# Fitting a nanobody to the helices of a KTSC domain

An asparagine stood out on one helix of the target, a KTSC domain-containing protein from Rhodanobacteraceae. Flanked by leucines and an alanine, it offered an amide that could both donate and accept hydrogen bonds amid greasy neighbours.

The target sequence: MKPYRNRSGKSGVASYEAGKGYIRVRFVNDGLYEYTDATPGRLHVKNMQALAEAGIGLSTYISRFVRDRYARKLD

The starting nanobody: QVQLVESGGGVVQPGRSLRLSCAASGFTSSFALMGWYRQAPGKQRELVASIFVNTGLTNYADSVKGRFTISRDNSKNTMYLQMNSLKPEDTAVYYCARFDWGPGGDSSSKLYWGQGTQVTVSS

Backbone model:
Amino acid sequence: MKPYRNRSGKSGVASYEAGKGYIRVRFVNDGLYEYTDATPGRLHVKNMQALAEAGIGLSTYISRFVRDRYARKLD
Amino acid sequence: QVQLVESGGGVVQPGRSLRLSCAASGFTSSFALMGWYRQAPGKQRELVASIFVNTGLTNYADSVKGRFTISRDNSKNTMYLQMNSLKPEDTAVYYCARFDWGPGGDSSSKLYWGQGTQVTVSS
């Protein structure tokens, strides 16, 4: 898991792990969630990976475009 | 005031091409994701292509990958969608959208929509 840079200082995302076809996101006050090319889909996974690497916009992107469409909760 | 205006829709035969344009005005940040959504009758809007304004990084839905190309002309503040090999399944209203993440972070992020342009692919 890689620390989310949280360039805003206000994000609800603590850390992430990105790999081919997936991203795992750990939320500050919640668990670890996995998003895949199957759910919510490749376009969203790639956009989430880019926002995660940039350290800004990831939590808002999830809440507006992805919502509860995770593949699985890992904890 | 911010504004997104789509153009370039129309009626075409299967296998033909169209190029959609989205003129953006009033936006002051390059920290944005722009995209094309479509909504077919009776269906939810779906994001089909996106481009990061600051990096030019593009992503596509599987249903359009290889046929559609999203691009941007920074000098004109205009986003394009080149739609090749059109199919009847591509019939929809196409919306330009812009997701801004501001310097205040995730809480100041904003999502903007255009009015839509109709694309009809019929034999």
């Amino acid at each position: 898991m890689k620390p989310y840079r949280n360039r805003s200082g206000k994000s609800g995302v603590a850390s992430y792990e990105a790999g081919k076809g997936y991203i795992r996101v750990r939320f500050v006050n919640d668990g670890l969630y996995e998003y895949t090319d199957a759910t919510p889909g490749r376009l969203h996974v790639k956009n989430m990976q880019a926002l995660a690497e940039a350290g800004i916009g990831l939590s808002t992107y999830i809440s507006r475009f992805v919502r509860d469409r995770y593949a699985r909760k890992l904890d | 005031q911010v504004q997104l205006v789509e153009s370039g829709g129309g009626v075409v035969q299967p296998g033909r091409s169209l190029r959609l344009s989205c003129a953006a005005s009033g936006f002051t940040s390059s920290f944005a994701l722009m995209g094309w959504y479509r909504q077919a009758p009776g269906k939810q809007r779906e994001l089909v292509a996106s481009i990061f304004v600051n990096t030019g990084l593009t992503n596509y839905a599987d249903s359009v990958k290889g046929r559609f190309t999203i691009s941007r002309d920074n000098s004109k503040n205009t986003m394009y969608l080149q739609m090749n090999s059109l199919k009847p399944e591509d019939t929809a209203v196409y919306y330009c959208a812009r997701f801004d993440w501001g310097p205040g972070g995730d809480s100041s992020s904003k999502l903007y929509w255009g009015q839509g342009t109709q694309v009809t692919v019929s034999s």

All structures and binding effects described here came from computer prediction, not from experiments. Numbering runs sequentially along each chain rather than by an antibody scheme, and "position" always refers to the nanobody.

That asparagine, target N47, hydrogen-bonded to the nanobody's S50 and N59 and lay against its F52, all in the CDR2 loop. In CDR3, F99 rested on target T60, Y61 and F65, while W101 covered target L51 and I56. Each mutant was built from, and compared with, the best design up to that point, called the reference.

## CDR2 and the hydrophobic surface beside it

The first mutant changed F to T at position 52, N to A at 59, W to L at 101 and D to Y at 106. It was predicted to bind more weakly. It had no reliable placement on the target, so the reason is an inference: it gave up aromatic cover for target L51, the amide that bonded to target N47, and the carboxylate that bonded to target S11, G57 and S59.

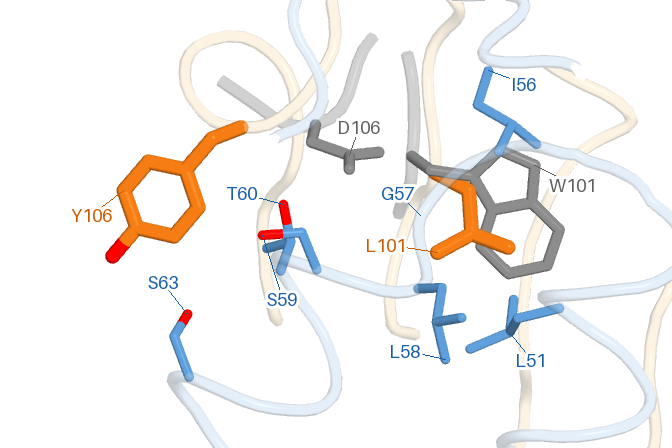
D to Y at 106 and W to L at 101 near target L51, I56 and S59, with old side chains gray, new ones orange and target residues blue. These views use one predicted model apiece and draw its polar contacts as dashes; some don't hold up in repeat predictions, and the text doesn't count them.

Changing S to W at position 50, G to K at 105 and L to W at 111 was expected to hurt. No trustworthy complex emerged. The small serine had bonded to target N47, and a bulky indole may not have fitted there.

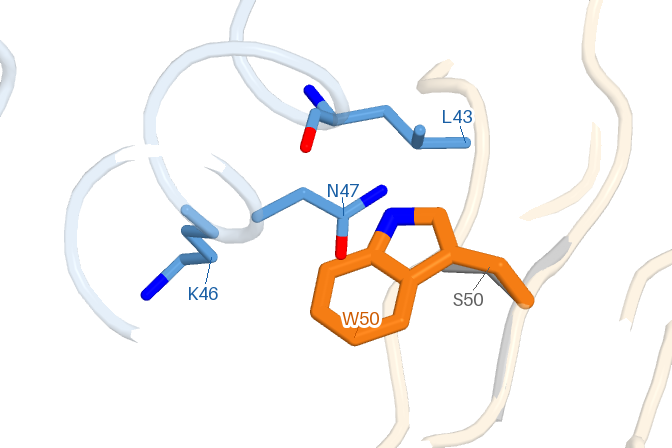
S to W at 50, overlaid on the reference pose beside target L43, K46 and N47.

With L to H at position 33, F to M at 52 and L to Y at 57, the modelled interface deteriorated. The new contacts were uncertain. Histidine put a polar ring where leucine had met target Y61, and flexible methionine may have been a poor substitute for the flat ring on target N47, A50 and L51.

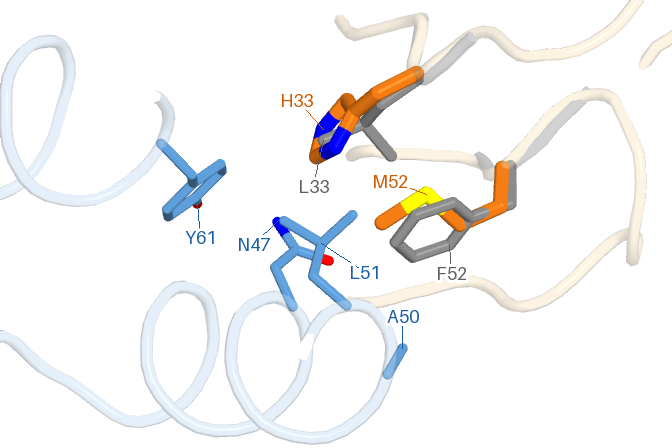
F to M at 52 and L to H at 33, overlaid on the reference pose near target N47, A50, L51 and Y61.

Next came F to L at position 52, N to S at 54 and W to F at 101, together predicted to diminish binding. Both side chains that had touched target L51 shrank, while position 54 had held no steady contact. Thinner packing was a possible cause, but no clear pose emerged and neither ring change could be singled out.

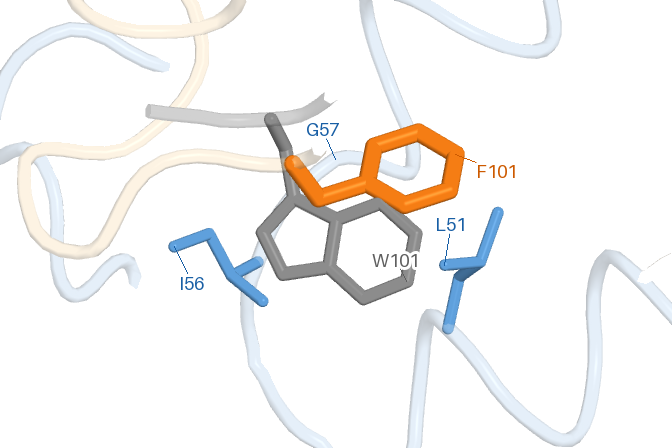
W to F at 101 beside target L51, I56 and G57.

A mutant with N to D at position 59, G to A at 105 and L to P at 111 was predicted to bind more weakly. Its placement was unresolved. Aspartate cannot donate a side-chain hydrogen bond as asparagine can, which may have mattered to target N47. Proline also constrained the backbone where leucine had reached target F65.

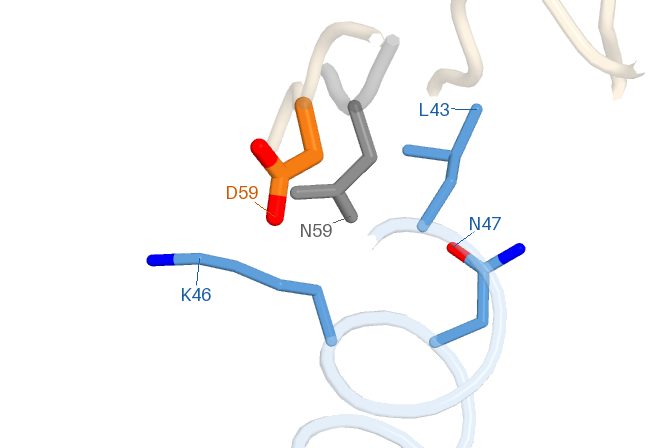
N to D at 59 beside target L43, K46 and N47.

## CDR3 and the target's aromatic patch

The modelled interface deteriorated after F to S at position 52, F to L at 99 and G to S at 104. The nanobody lost the ring over target N47, A50 and L51 along with the ring on target T60, Y61 and F65. Reduced packing on both helices may explain why no convincing pose appeared.

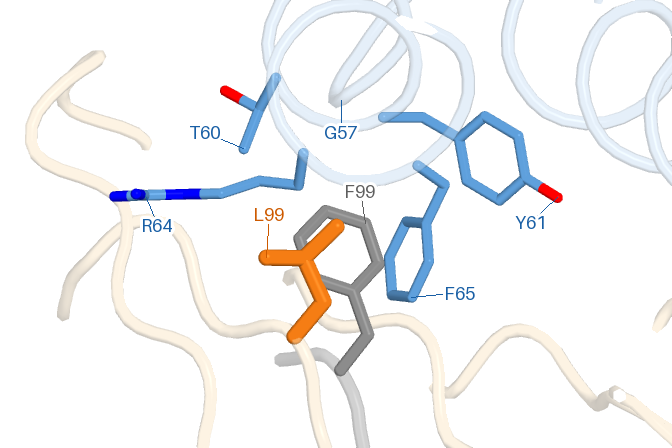
F to L at 99 near target T60, Y61 and F65.

Combining F to Y at position 99, G to E at 104, S to M at 107 and L to Y at 111 was expected to hurt. Both tyrosines brought hydroxyls to positions that had met target F65 with hydrocarbon alone. Crowding or the cost of burying polar groups could have contributed, although the complex was too uncertain to tell.

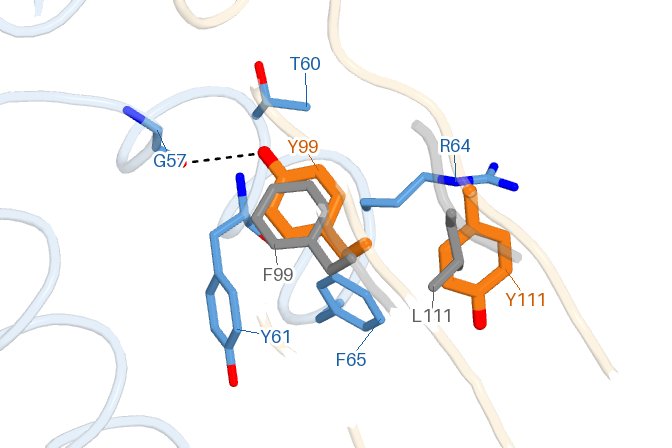
F to Y at 99 and L to Y at 111 near target Y61, R64 and F65.

Another mutant carried L to Y at positions 33 and 57, N to D at 59 and G to I at 104, and weaker binding was predicted. It found no dependable fit. The loss of the amide facing target N47 was again a suspect, as was the extra bulk beside target Y61.

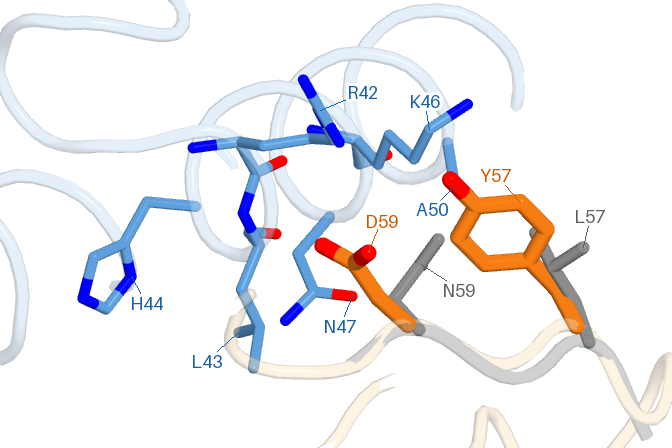
N to D at 59 and L to Y at 57, overlaid on the reference pose near target K46, N47 and A50.

## Around the target's I56 loop

Changing F to W at position 31, T to S at 55, W to F at 101 and P to R at 103 was predicted to boost binding, and this mutant became the reference. The nanobody's W31 reached target I56, where phenylalanine had made no lasting contact, and its R103 grazed the same residue. Position 55 stayed free. The smaller ring at 101 still covered target L51 and I56, suggesting that this change had not been the main problem when it accompanied leucine at 52.

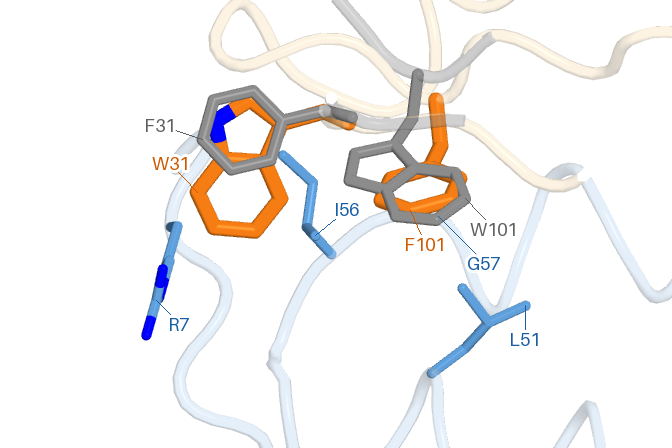
W to F at 101 and F to W at 31 near target R7, L51 and I56.

With W to D at position 31, L to Q at 33, F to A at 101 and S to R at 109, the modelled interface deteriorated sharply. No credible pose remained. The changes stripped away hydrophobic partners of target L51, I56 and Y61, a likely cause, and put a long, charged side chain where serine had sat against target T60.

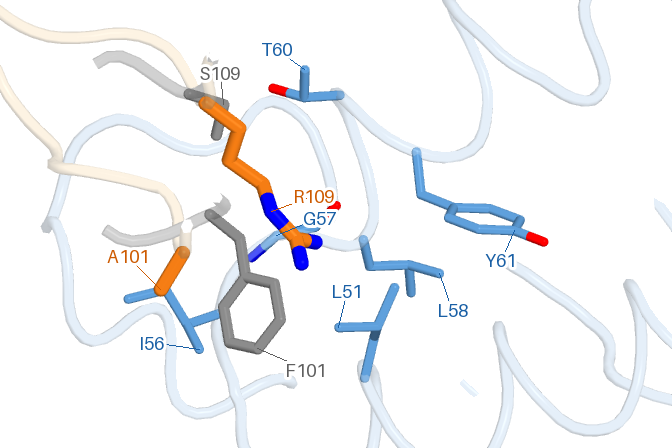
S to R at 109 and F to A at 101, overlaid on the reference pose near target L51, I56 and T60.

A mutant with W to D at position 31, D to L at 106 and S to G at 108 was predicted to bind more tightly, and all three changes were carried forward. The contacts did not explain the gain. Position 31 let go of target I56, position 106 traded hydrogen bonds with target S11, G57 and T60 for a brush with target K10, and position 108 remained unengaged. Those lost contacts were apparently dispensable.

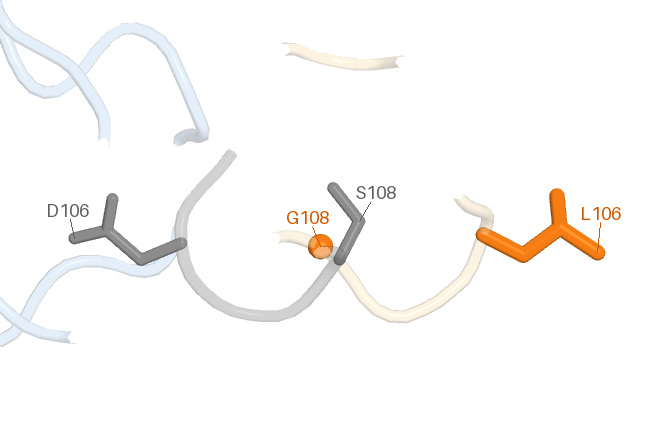
D to L at 106 and S to G at 108, with the previous nanobody overlaid on the new pose.

## The N47 helix and the flanks of CDR3

Four CDR2 changes, S to T at position 50, F to L at 52, L to I at 57 and N to D at 59, were expected to hurt badly. The nanobody could no longer be placed reliably. Each change looked conservative, but together they altered every partner of target N47, perhaps spoiling a close fit.

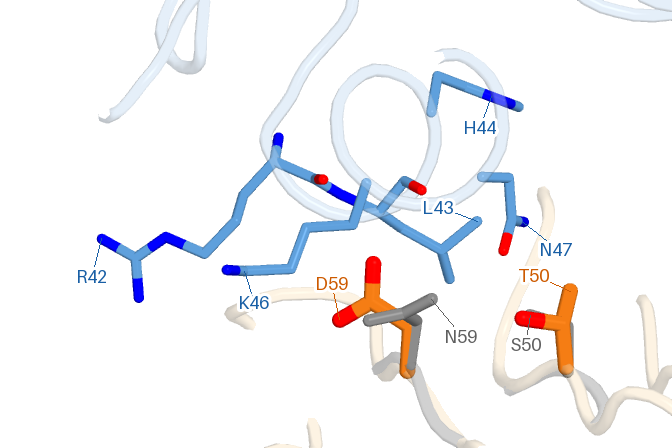
N to D at 59 and S to T at 50, overlaid on the reference pose beside target L43, K46 and N47.

For F to H at position 52, F to S at 101 and R to K at 103, the prediction was far weaker binding. The pose was uncertain, but both phenylalanines on target L51 had become polar residues, which probably suited that greasy side chain poorly.

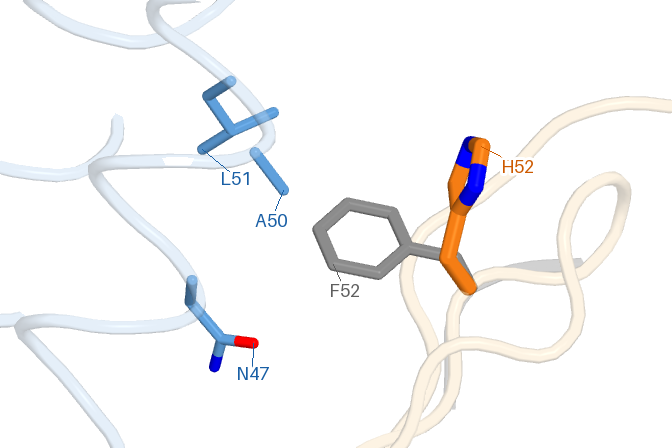
F to H at 52, overlaid on the reference pose beside target N47, A50 and L51.

Changing F to L at position 52, S to L at 109 and K to R at 110 was predicted to diminish binding greatly. No settled complex was found. Leucine kept position 52 hydrophobic, so the ring's shape may have mattered, though added bulk beside target T60 at position 109 could also have been responsible.

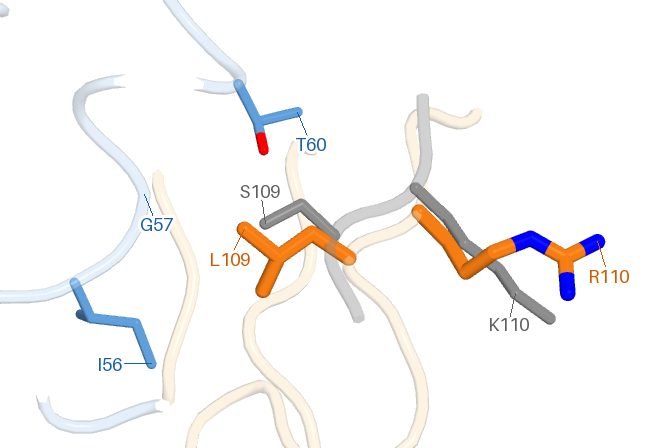
S to L at 109 and K to R at 110 near target I56, G57 and T60.

The combination of S to T at position 50, R to M at 103 and G to Q at 104 was expected to help, and it became the reference. Threonine kept the hydrogen bond to target N47 and added packing against target L43, plausibly through its extra methyl group. The nanobody's framework L47 also gained contact with target F65. Position 103 still only skimmed the target and 104 made no steady contact, so threonine was the likeliest contributor, although it was not tested alone.

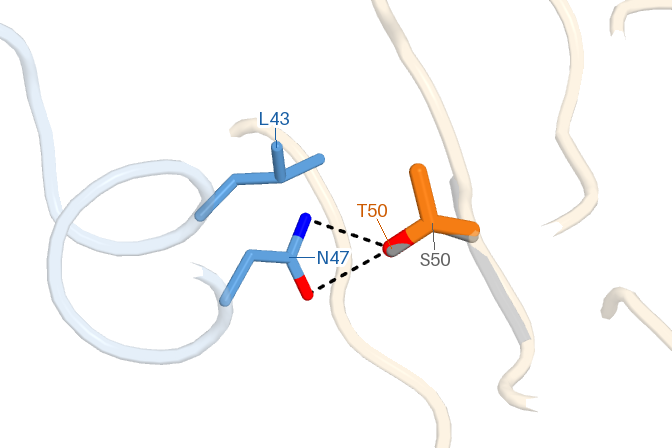
S to T at 50 beside target L43 and N47.

## Across both helices

A mutant with L to I at position 57, F to L at 99 and L to N at 111 was predicted to bind more weakly. Positions 99 and 111 both lost target F65, while keeping target T60 and Y61, and target R64, respectively. Contact with target G57 passed from position 99 to 101, and the nanobody's T50 slipped off target L43. Poorer cover for target F65 seemed a likely cause.

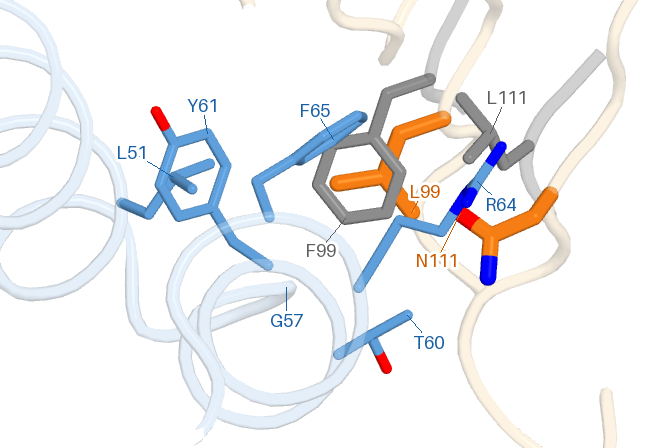
F to L at 99 and L to N at 111 near target T60, Y61, R64 and F65.

After T to S at position 50, M to S at 103 and Q to G at 104, the modelled interface deteriorated. Serine still bonded to target N47, but positions 50 and 59 both lost target L43, and the nanobody's L47 lost target F65. This partial reversal supported the inference that threonine's methyl group helped seat the nanobody.

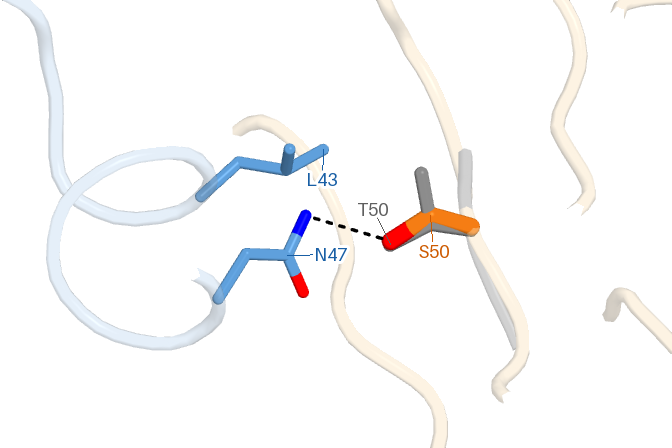
T to S at 50 beside target L43 and N47.

Changing T to N at position 50, N to F at 59, F to Y at 99 and G to H at 105 was expected to hurt severely. Tyrosine kept the old packing and added hydrogen bonds to the backbone of target G57 and Y61. However, target N47 lost its bond to position 59 and its contact with the nanobody's F52. Position 50 still bonded to target N47 but left target L43, while positions 47 and 111 lost target F65 and R64, respectively. These losses apparently outweighed any benefit from the new bonds.

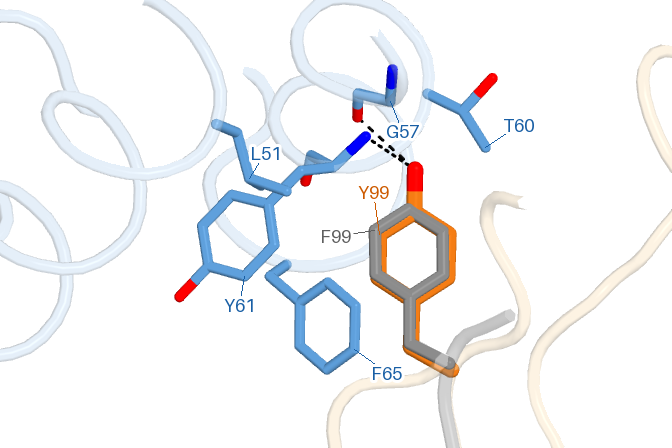
F to Y at 99 near target G57, T60, Y61 and F65.

## The whole interface

The best design was the mutant that introduced T50, M103 and Q104 into the nanobody, on top of the inherited D31, S55, F101, L106 and G108. It was predicted to bind far more tightly than the start, with moderate confidence in its modelled interface.

Its sequence: QVQLVESGGGVVQPGRSLRLSCAASGFTSSDALMGWYRQAPGKQRELVATIFVNSGLTNYADSVKGRFTISRDNSKNTMYLQMNSLKPEDTAVYYCARFDFGMQGLSGSKLYWGQGTQVTVSS

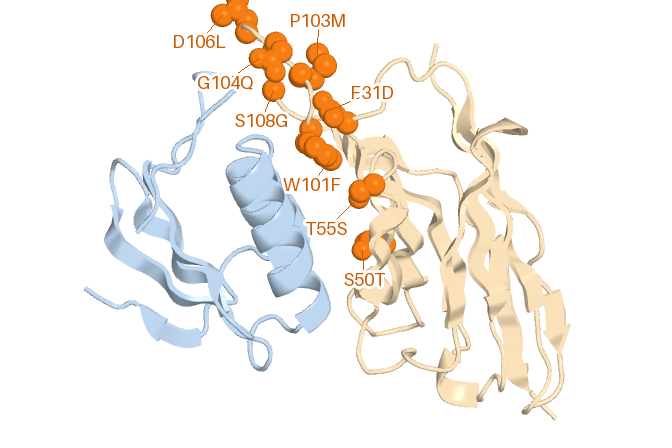
The final complex, with the target pale blue, the nanobody pale orange and side chains that differ from the start as orange spheres.

Because changes always came in groups, the preferences at single positions remained inferences. Around target N47, the predictions favored hydrogen bonds set within close packing: threonine at position 50 and asparagine at 59, both also touching target L43, with phenylalanine at 52. Target L51 and I56 were best served by an aromatic ring at 101, where phenylalanine sufficed.

On target Y61 and F65, the predictions favored a hydrophobic cover made of the nanobody's F99, L33 and L111 and its framework Y37 and L47, with a small serine at 109 beside target T60. They did not require an aromatic residue at 31 or the hydrogen bonds of aspartate at 106. They argued against replacing the ring at 52 or the amide at 59, going larger than threonine at 50, dropping the ring at 101, or trading snug hydrophobic packing for extra polar groups.